# A minibinder against glutathione S-transferase

The surface this binder covered lay mostly toward the C-terminal end of glutathione S-transferase. It combined a patch of aromatic side chains, a polar rim and a tail with exposed backbone, along with a loop from near the N-terminus.

Target sequence: MRLFFYPHACSMAIHIALKETGQEFDTEFVDLSTKVTGSGLDYLKINPKGAVPALGLENGKVITEVTTILTYLADLVPEKNLIPKSSSFERYEMMSLLSFISMDIHKNFSAFFYKEKIDSWIEVSKHKLSRSFDFIENKLQSNQYLNGNEISIADFYFFVMLHWCDYFSIDLEKWPKILNLKYNLGKRSSVQEVLKFESSIVL

Starting binder, 84 residues: SEAERALRKLERRVERLIEKNSDPKVNKNARKMLQRVVDAVLDGDASSADVKYEIKHLYFFVMFNFPDFDEDTTAAFRELHLAF

Here is the predicted structure of the unmutated complex.
Amino acid sequence: MRLFFYPHACSMAIHIALKETGQEFDTEFVDLSTKVTGSGLDYLKINPKGAVPALGLENGKVITEVTTILTYLADLVPEKNLIPKSSSFERYEMMSLLSFISMDIHKNFSAFFYKEKIDSWIEVSKHKLSRSFDFIENKLQSNQYLNGNEISIADFYFFVMLHWCDYFSIDLEKWPKILNLKYNLGKRSSVQEVLKFESSIVL
Amino acid sequence: SEAERALRKLERRVERLIEKNSDPKVNKNARKMLQRVVDAVLDGDASSADVKYEIKHLYFFVMFNFPDFDEDTTAAFRELHLAF
Repeated sequence: MRLFFYPHACSMAIHIALKETGQEFDTEFVDLSTKVTGSGLDYLKINPKGAVPALGLENGKVITEVTTILTYLADLVPEKNLIPKSSSFERYEMMSLLSFISMDIHKNFSAFFYKEKIDSWIEVSKHKLSRSFDFIENKLQSNQYLNGNEISIADFYFFVMLHWCDYFSIDLEKWPKILNLKYNLGKRSSVQEVLKFESSIVL
Repeated sequence: SEAERALRKLERRVERLIEKNSDPKVNKNARKMLQRVVDAVLDGDASSADVKYEIKHLYFFVMFNFPDFDEDTTAAFRELHLAF
């Protein structure tokens, strides 16, 4: 398998998941400004949406979208319990949580990434992020992870969102359970190895 | 050393960005992250990976929060990164 990535982008969730699932993989840097890969390929021929992540399979097929790639990887190793079984109701609760992270957290960072800052869009986005974090903080209760006391693919995705809070001066002090989760996830060898690897890429 | 010269250049560039920026929270965070880079570069026991992490972390913060971020600033980050 090959991960098409950009350092510290949402593709980092897949990079963490590849480590956590014990997969054999390589990585390929994508220059998001030129859409050219580190090996000189036209990235738009690999993913016409031009975004990372993309996961290239050995059969030549390509999977895109964070939640879909995470689900695929978790289903390769059902014994690790990174996702509820496909026959269970809990599977749909996980899909709902992943959609919430994607639509109500991840998408609300778009204003912060935009080259020209639009203040009203940033203020609305901060408000929406705060409401989403209020929901997650209440959902965590006494649990170690988003889906209970075992780590799941939702934690991999959410960690990247929390890592971005450092870049956009979003303080997590209002949400002590989320802050504790970020700290505990940051201690995992998979997360530390991915952060160090992606930080080594010369931009 | 080469790393110390690159660090001084980066410090000057980041301070210039801070001087032009009116958001005190962004400026405080930039100085805090810059200090982490300084401490990592000057620590005799810091690993190459730990130094690169701090450089990259500051790079993304500066790129996303400072409208005057430019190619000369990118070059200063690259020069320091390549010293490790």

All structures and outcomes here were computed, with each verdict coming from a predicted complex and none from an experiment.

The binder's third helix supplied most of the interface, laying Phe60, Phe61 and Phe64 against the target's Tyr167. Its second helix reached target Ser169, and its fourth met the tail around target Val202. Each variant carried several substitutions in the binder and was compared with the baseline, the best design up to that point.

## The aromatic patch and the tail

The first variant combined tyrosine 59 to aspartate, phenylalanine 64 to tyrosine and asparagine 65 to glutamine. It was a poorer predicted binder. Binder Tyr59 had rested on target Leu203, whereas the short, charged aspartate found no stable partner. Binder Tyr64 lost the phenylalanine's contacts with target Tyr167 and Lys117, although Gln65 kept the hydrogen bond to the target's Tyr167 backbone. Reduced nonpolar packing was a plausible cause.

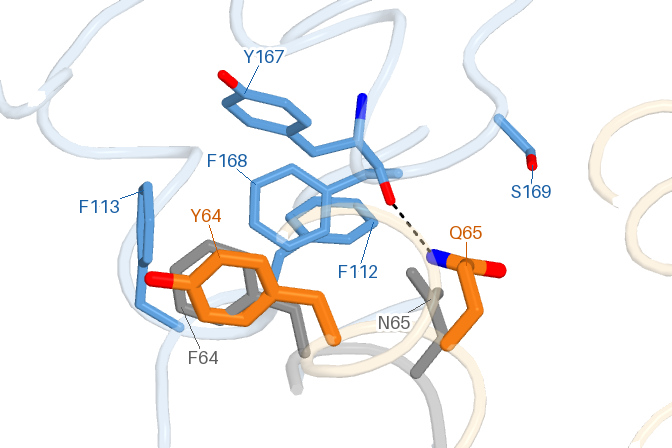
Phenylalanine 64 to tyrosine and asparagine 65 to glutamine near target Phe113, Tyr167 and Phe168, with old side chains gray, new ones orange and target residues blue. Dashes in these pictures mark polar contacts in a single prediction; a bond that most other predictions lack is treated as absent in the text.

Lysine 56 to histidine, arginine 78 to lysine and histidine 81 to tyrosine were together predicted to impair binding. Binder His56 and Tyr81 both added hydrogen bonds to the tail's backbone. Binder Lys78, however, only grazed target Val202 and lost the arginine's bond to the Leu203 backbone. The new bonds apparently did not make up for what was lost.

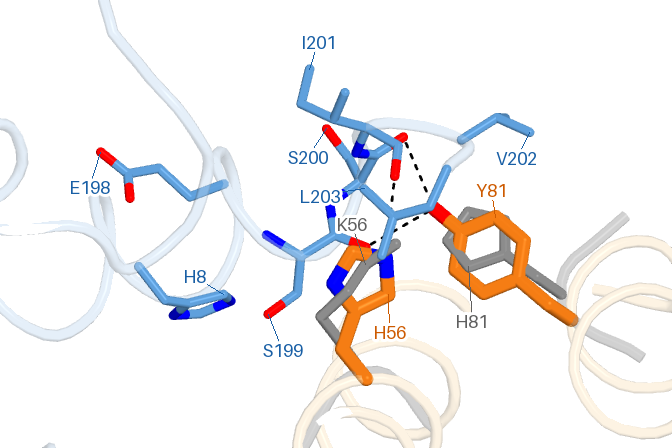
Lysine 56 to histidine and histidine 81 to tyrosine beside target Ser199 through Leu203.

For valine 26 to phenylalanine, phenylalanine 60 to lysine and phenylalanine 61 to tyrosine, the predicted effect was negative. Binder Phe60 had lain against target Tyr6, Pro7, His8, Tyr167 and Leu203. The lysine kept His8 and Tyr167 and bonded to the Pro7 backbone, but putting a charge among these rings may have been costly. Binder Tyr61 added a hydrogen bond to target Ser169, while position 26 stayed at the margin.

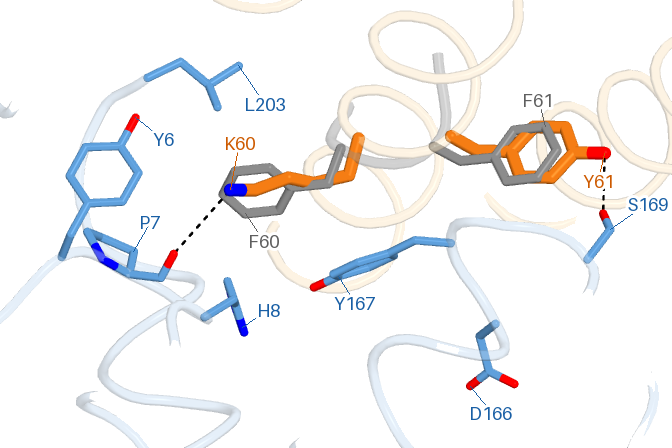
Phenylalanine 60 to lysine and phenylalanine 61 to tyrosine near target Pro7, His8, Tyr167 and Ser169.

Next came lysine 56 to glutamine, tyrosine 59 to phenylalanine and histidine 81 to phenylalanine, a set expected to hurt binding. Binder Gln56 gained hydrogen bonds to target His8 and the Ser199 backbone. But binder Phe59 scarcely reached target Leu203, and Phe81, having no polar ring atoms, could not keep the histidine's bond to the target's Ser200 backbone.

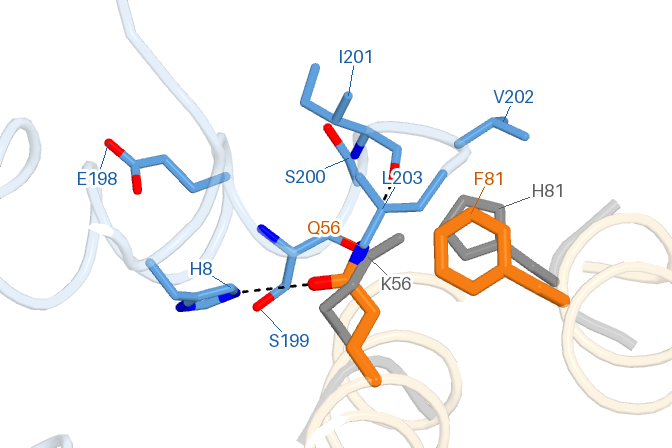
Lysine 56 to glutamine and histidine 81 to phenylalanine near target His8, Ser199, Ser200 and Val202.

## Along the third helix

Tyrosine 53 to glutamate, asparagine 65 to phenylalanine and arginine 78 to valine gave a much poorer predicted binder. It could not be placed reliably on the target, so its contacts were unknown. The original side chains had, respectively, covered target Leu195 and Ser199, bonded to the Tyr167 backbone and bonded to the Leu203 backbone. Phenylalanine and valine side chains could not supply those bonds.

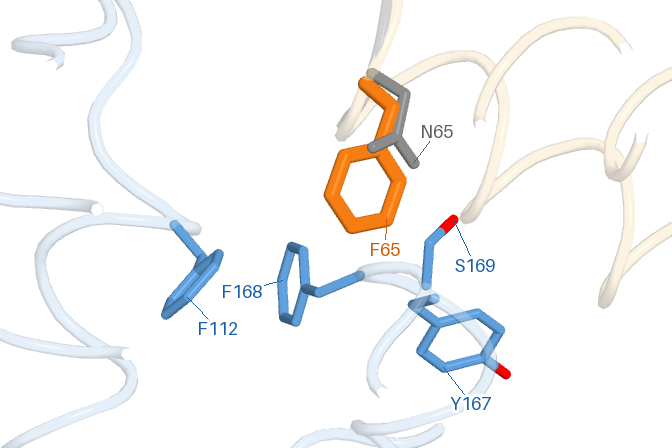
Asparagine 65 to phenylalanine, with the variant overlaid on the earlier design's pose, near target Tyr167, Phe168 and Ser169.

A variant with aspartate 50 to phenylalanine, lysine 56 to valine and histidine 81 to methionine was predicted to impair binding severely. Again the placement was uncertain. The baseline had used these positions for a salt bridge to target Lys196 and hydrogen bonds to the Ile201 and Ser200 backbone. Making them all nonpolar may have left the tail short of partners.

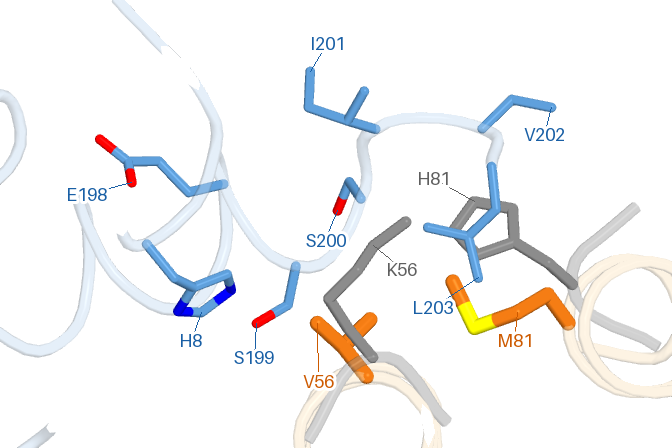
Lysine 56 to valine and histidine 81 to methionine beside target Ser199, Ser200, Ile201 and Val202.

With histidine 57 to tryptophan, tyrosine 59 to leucine and asparagine 65 to phenylalanine, the predicted effect was strongly negative. No dependable arrangement of the complex emerged. Binder His57 had sat against target Asp166 and Tyr167, where tryptophan might have been too bulky, and position 59 had rested on Leu203. Binder Phe65 had now appeared in two large setbacks, though never alone.

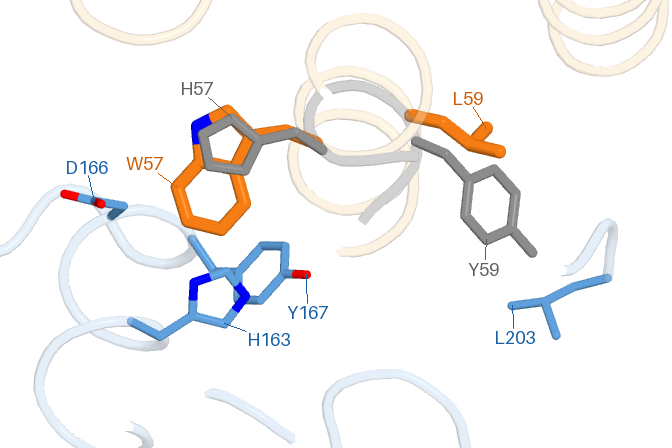
Histidine 57 to tryptophan and tyrosine 59 to leucine near target Asp166, Tyr167 and Leu203.

Lysine 56 to glutamine, tyrosine 59 to arginine and phenylalanine 60 to isoleucine were together predicted to improve binding. Binder Gln56 kept the bond to the target's Ile201 backbone, added one to His8 and packed against Leu203. Binder Arg59 preserved the packing on Leu203 and also bonded to its backbone, as a long hydrogen-bond donor can. The smaller Ile60 touched less of the target but held His8 and Tyr167 without bringing a charge. Gln56 had also appeared in a poorer variant, so the credit belonged to the combination, which became the baseline.

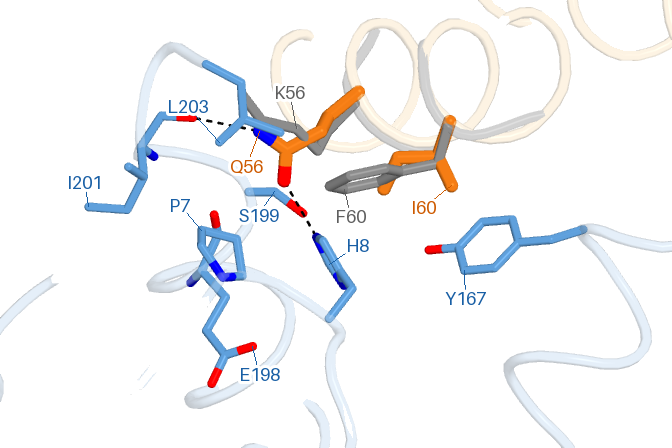
Lysine 56 to glutamine and phenylalanine 60 to isoleucine near target His8, Tyr167, Ile201 and Leu203.

## The scaffold and the polar rim

Asparagine 21 to serine with valine 62 to alanine produced a better predicted binder. Neither position, one in a loop and the other in the third helix, touched the target consistently before or after, so contacts did not explain the gain. Alanine suits helices better than valine, which may have mattered. Both substitutions joined the baseline.

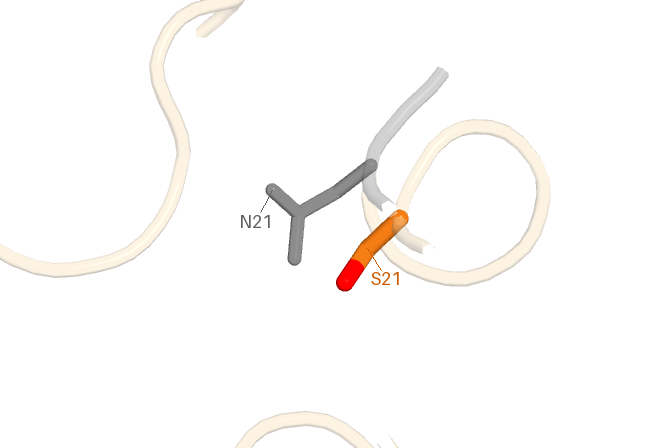
Asparagine 21 to serine, with no target residue near enough to be drawn.

Glutamate 19 to alanine with valine 38 to threonine left predicted binding about the same. These positions, in the binder's first and second helices, had no lasting contact with the target in either form. The baseline stood.

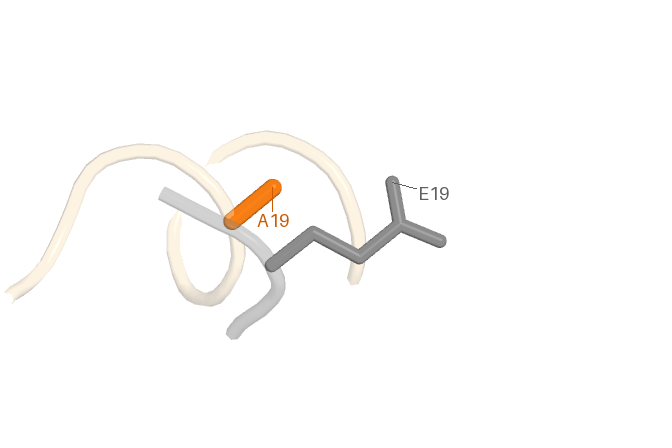
Glutamate 19 to alanine, with no target residue within drawing range.

The pairing of methionine 33 to lysine and phenylalanine 61 to lysine was expected to hurt binding. Binder Lys61 bonded to target Ser169 and the backbone of Asp166 and Tyr167, but gave up the ring's packing on Tyr167. Position 33 lost its faint contact with target Asp166. Trading aromatic packing for polar bonds seemed a poor exchange here, though either lysine could have contributed.

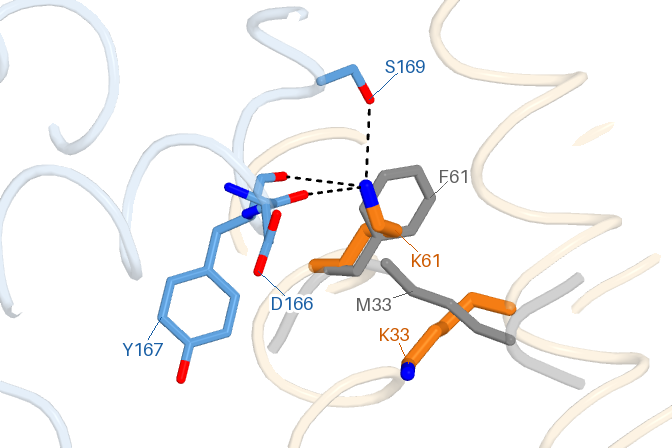
Phenylalanine 61 to lysine and methionine 33 to lysine near target Asp166, Tyr167 and Ser169.

For glycine 44 to proline and aspartate 45 to glycine, the predicted effect was neutral. Both lay in a binder loop that made no steady contact with the target. Elsewhere, binder Gln56 picked up a hydrogen bond to target His8, without evident benefit, and the pair was not kept.

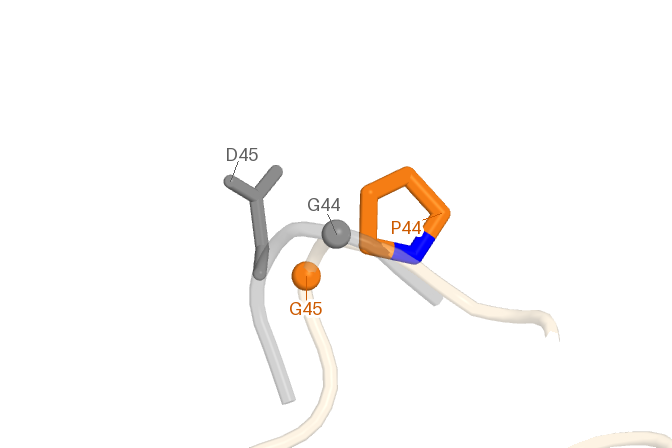
Glycine 44 to proline and aspartate 45 to glycine, with no target residue close enough to appear.

## The flanks of the binding face

Phenylalanine 61 to histidine with arginine 78 to lysine made little difference to predicted binding. Binder His61 retained ring packing on target Tyr167 and added a bond to Ser169, while binder Lys25 lost its hold on that serine. This time Lys78 preserved both the packing on target Val202 and the bond to the Leu203 backbone, so lysine could serve there. Neither substitution was adopted.

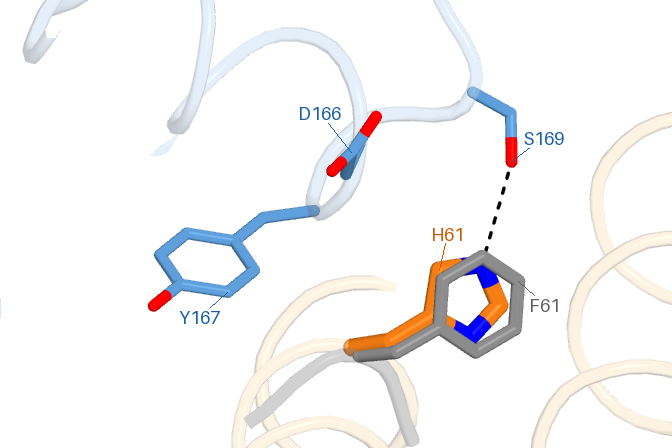
Phenylalanine 61 to histidine beside target Asp166, Tyr167 and Ser169.

Lysine 52 to methionine and tyrosine 53 to phenylalanine were together expected neither to help nor to hurt. Binder Met52 still lay against target Ser200, and Phe53 still covered target His163, Leu195 and Ser199. The charge and the hydroxyl therefore seemed dispensable as long as the packing survived. The baseline was unchanged.

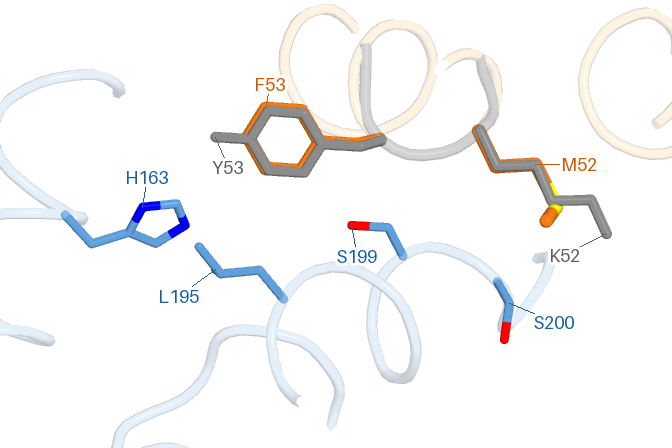
Tyrosine 53 to phenylalanine and lysine 52 to methionine near target His163, Leu195, Ser199 and Ser200.

Asparagine 29 to glutamine, arginine 78 to histidine and leucine 82 to methionine yielded a poorer predicted binder. Binder Gln29 lost the hydrogen bond to target Ser169, and binder Lys25 also let go of it. His78 and Met82 both still packed on target Val202, but the shorter histidine made no bond to the Leu203 backbone. Losing polar anchors on both flanks was a plausible explanation.

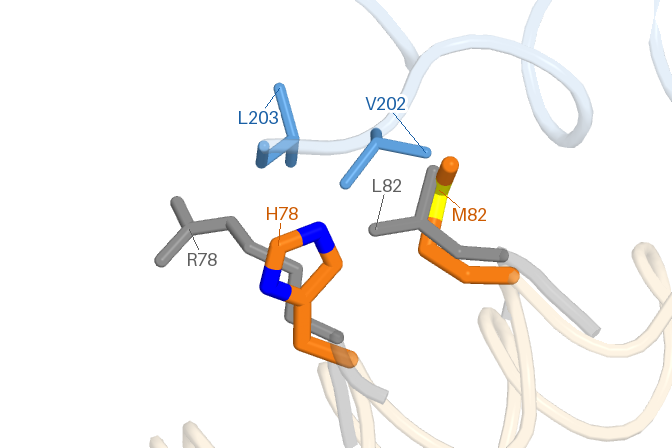
Arginine 78 to histidine and leucine 82 to methionine beside target Val202 and Leu203.

## The complex as a whole

The best design carried asparagine 21 to serine, lysine 56 to glutamine, tyrosine 59 to arginine, phenylalanine 60 to isoleucine and valine 62 to alanine. It was a far better predicted binder than the start, with a confidently modelled interface.

Its sequence: SEAERALRKLERRVERLIEKSSDPKVNKNARKMLQRVVDAVLDGDASSADVKYEIQHLRIFAMFNFPDFDEDTTAAFRELHLAF

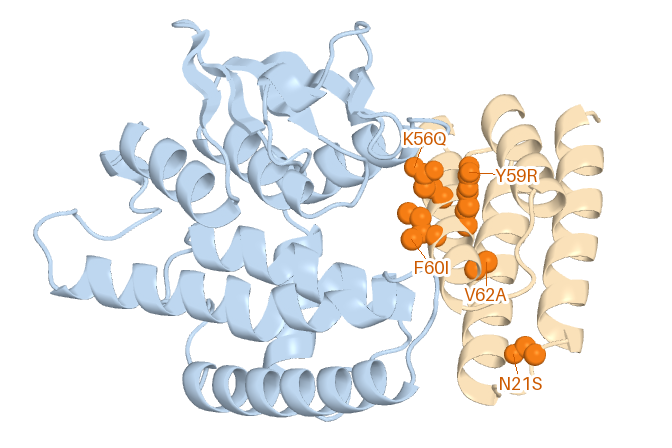
The whole final complex, with the target pale blue, the binder pale orange and side chains that differ from the start as orange spheres.

On the aromatic patch, the predictions favored nonpolar and ring packing: binder Ile60 against target His8 and Tyr167, a ring at 61 against Tyr167, and Phe64 against Phe113 and Phe168. A ring at binder position 53 suited target Leu195 and its neighbors. Along the tail, they favored side chains able to both pack and hydrogen-bond: binder Gln56, Arg59, His81, and arginine or lysine at 78. At the rim, binder Lys25 and Asn29 held target Ser169, and Asn65 held the Tyr167 backbone.

The predictions argued against lysine at binder position 60 or 61, aspartate at 59, and hydrophobic replacements for the polar anchors, although these were only ever tested alongside other substitutions. Extra hydrogen bonds did not guarantee a predicted gain, and the modelled designs did best when such bonds accompanied packing.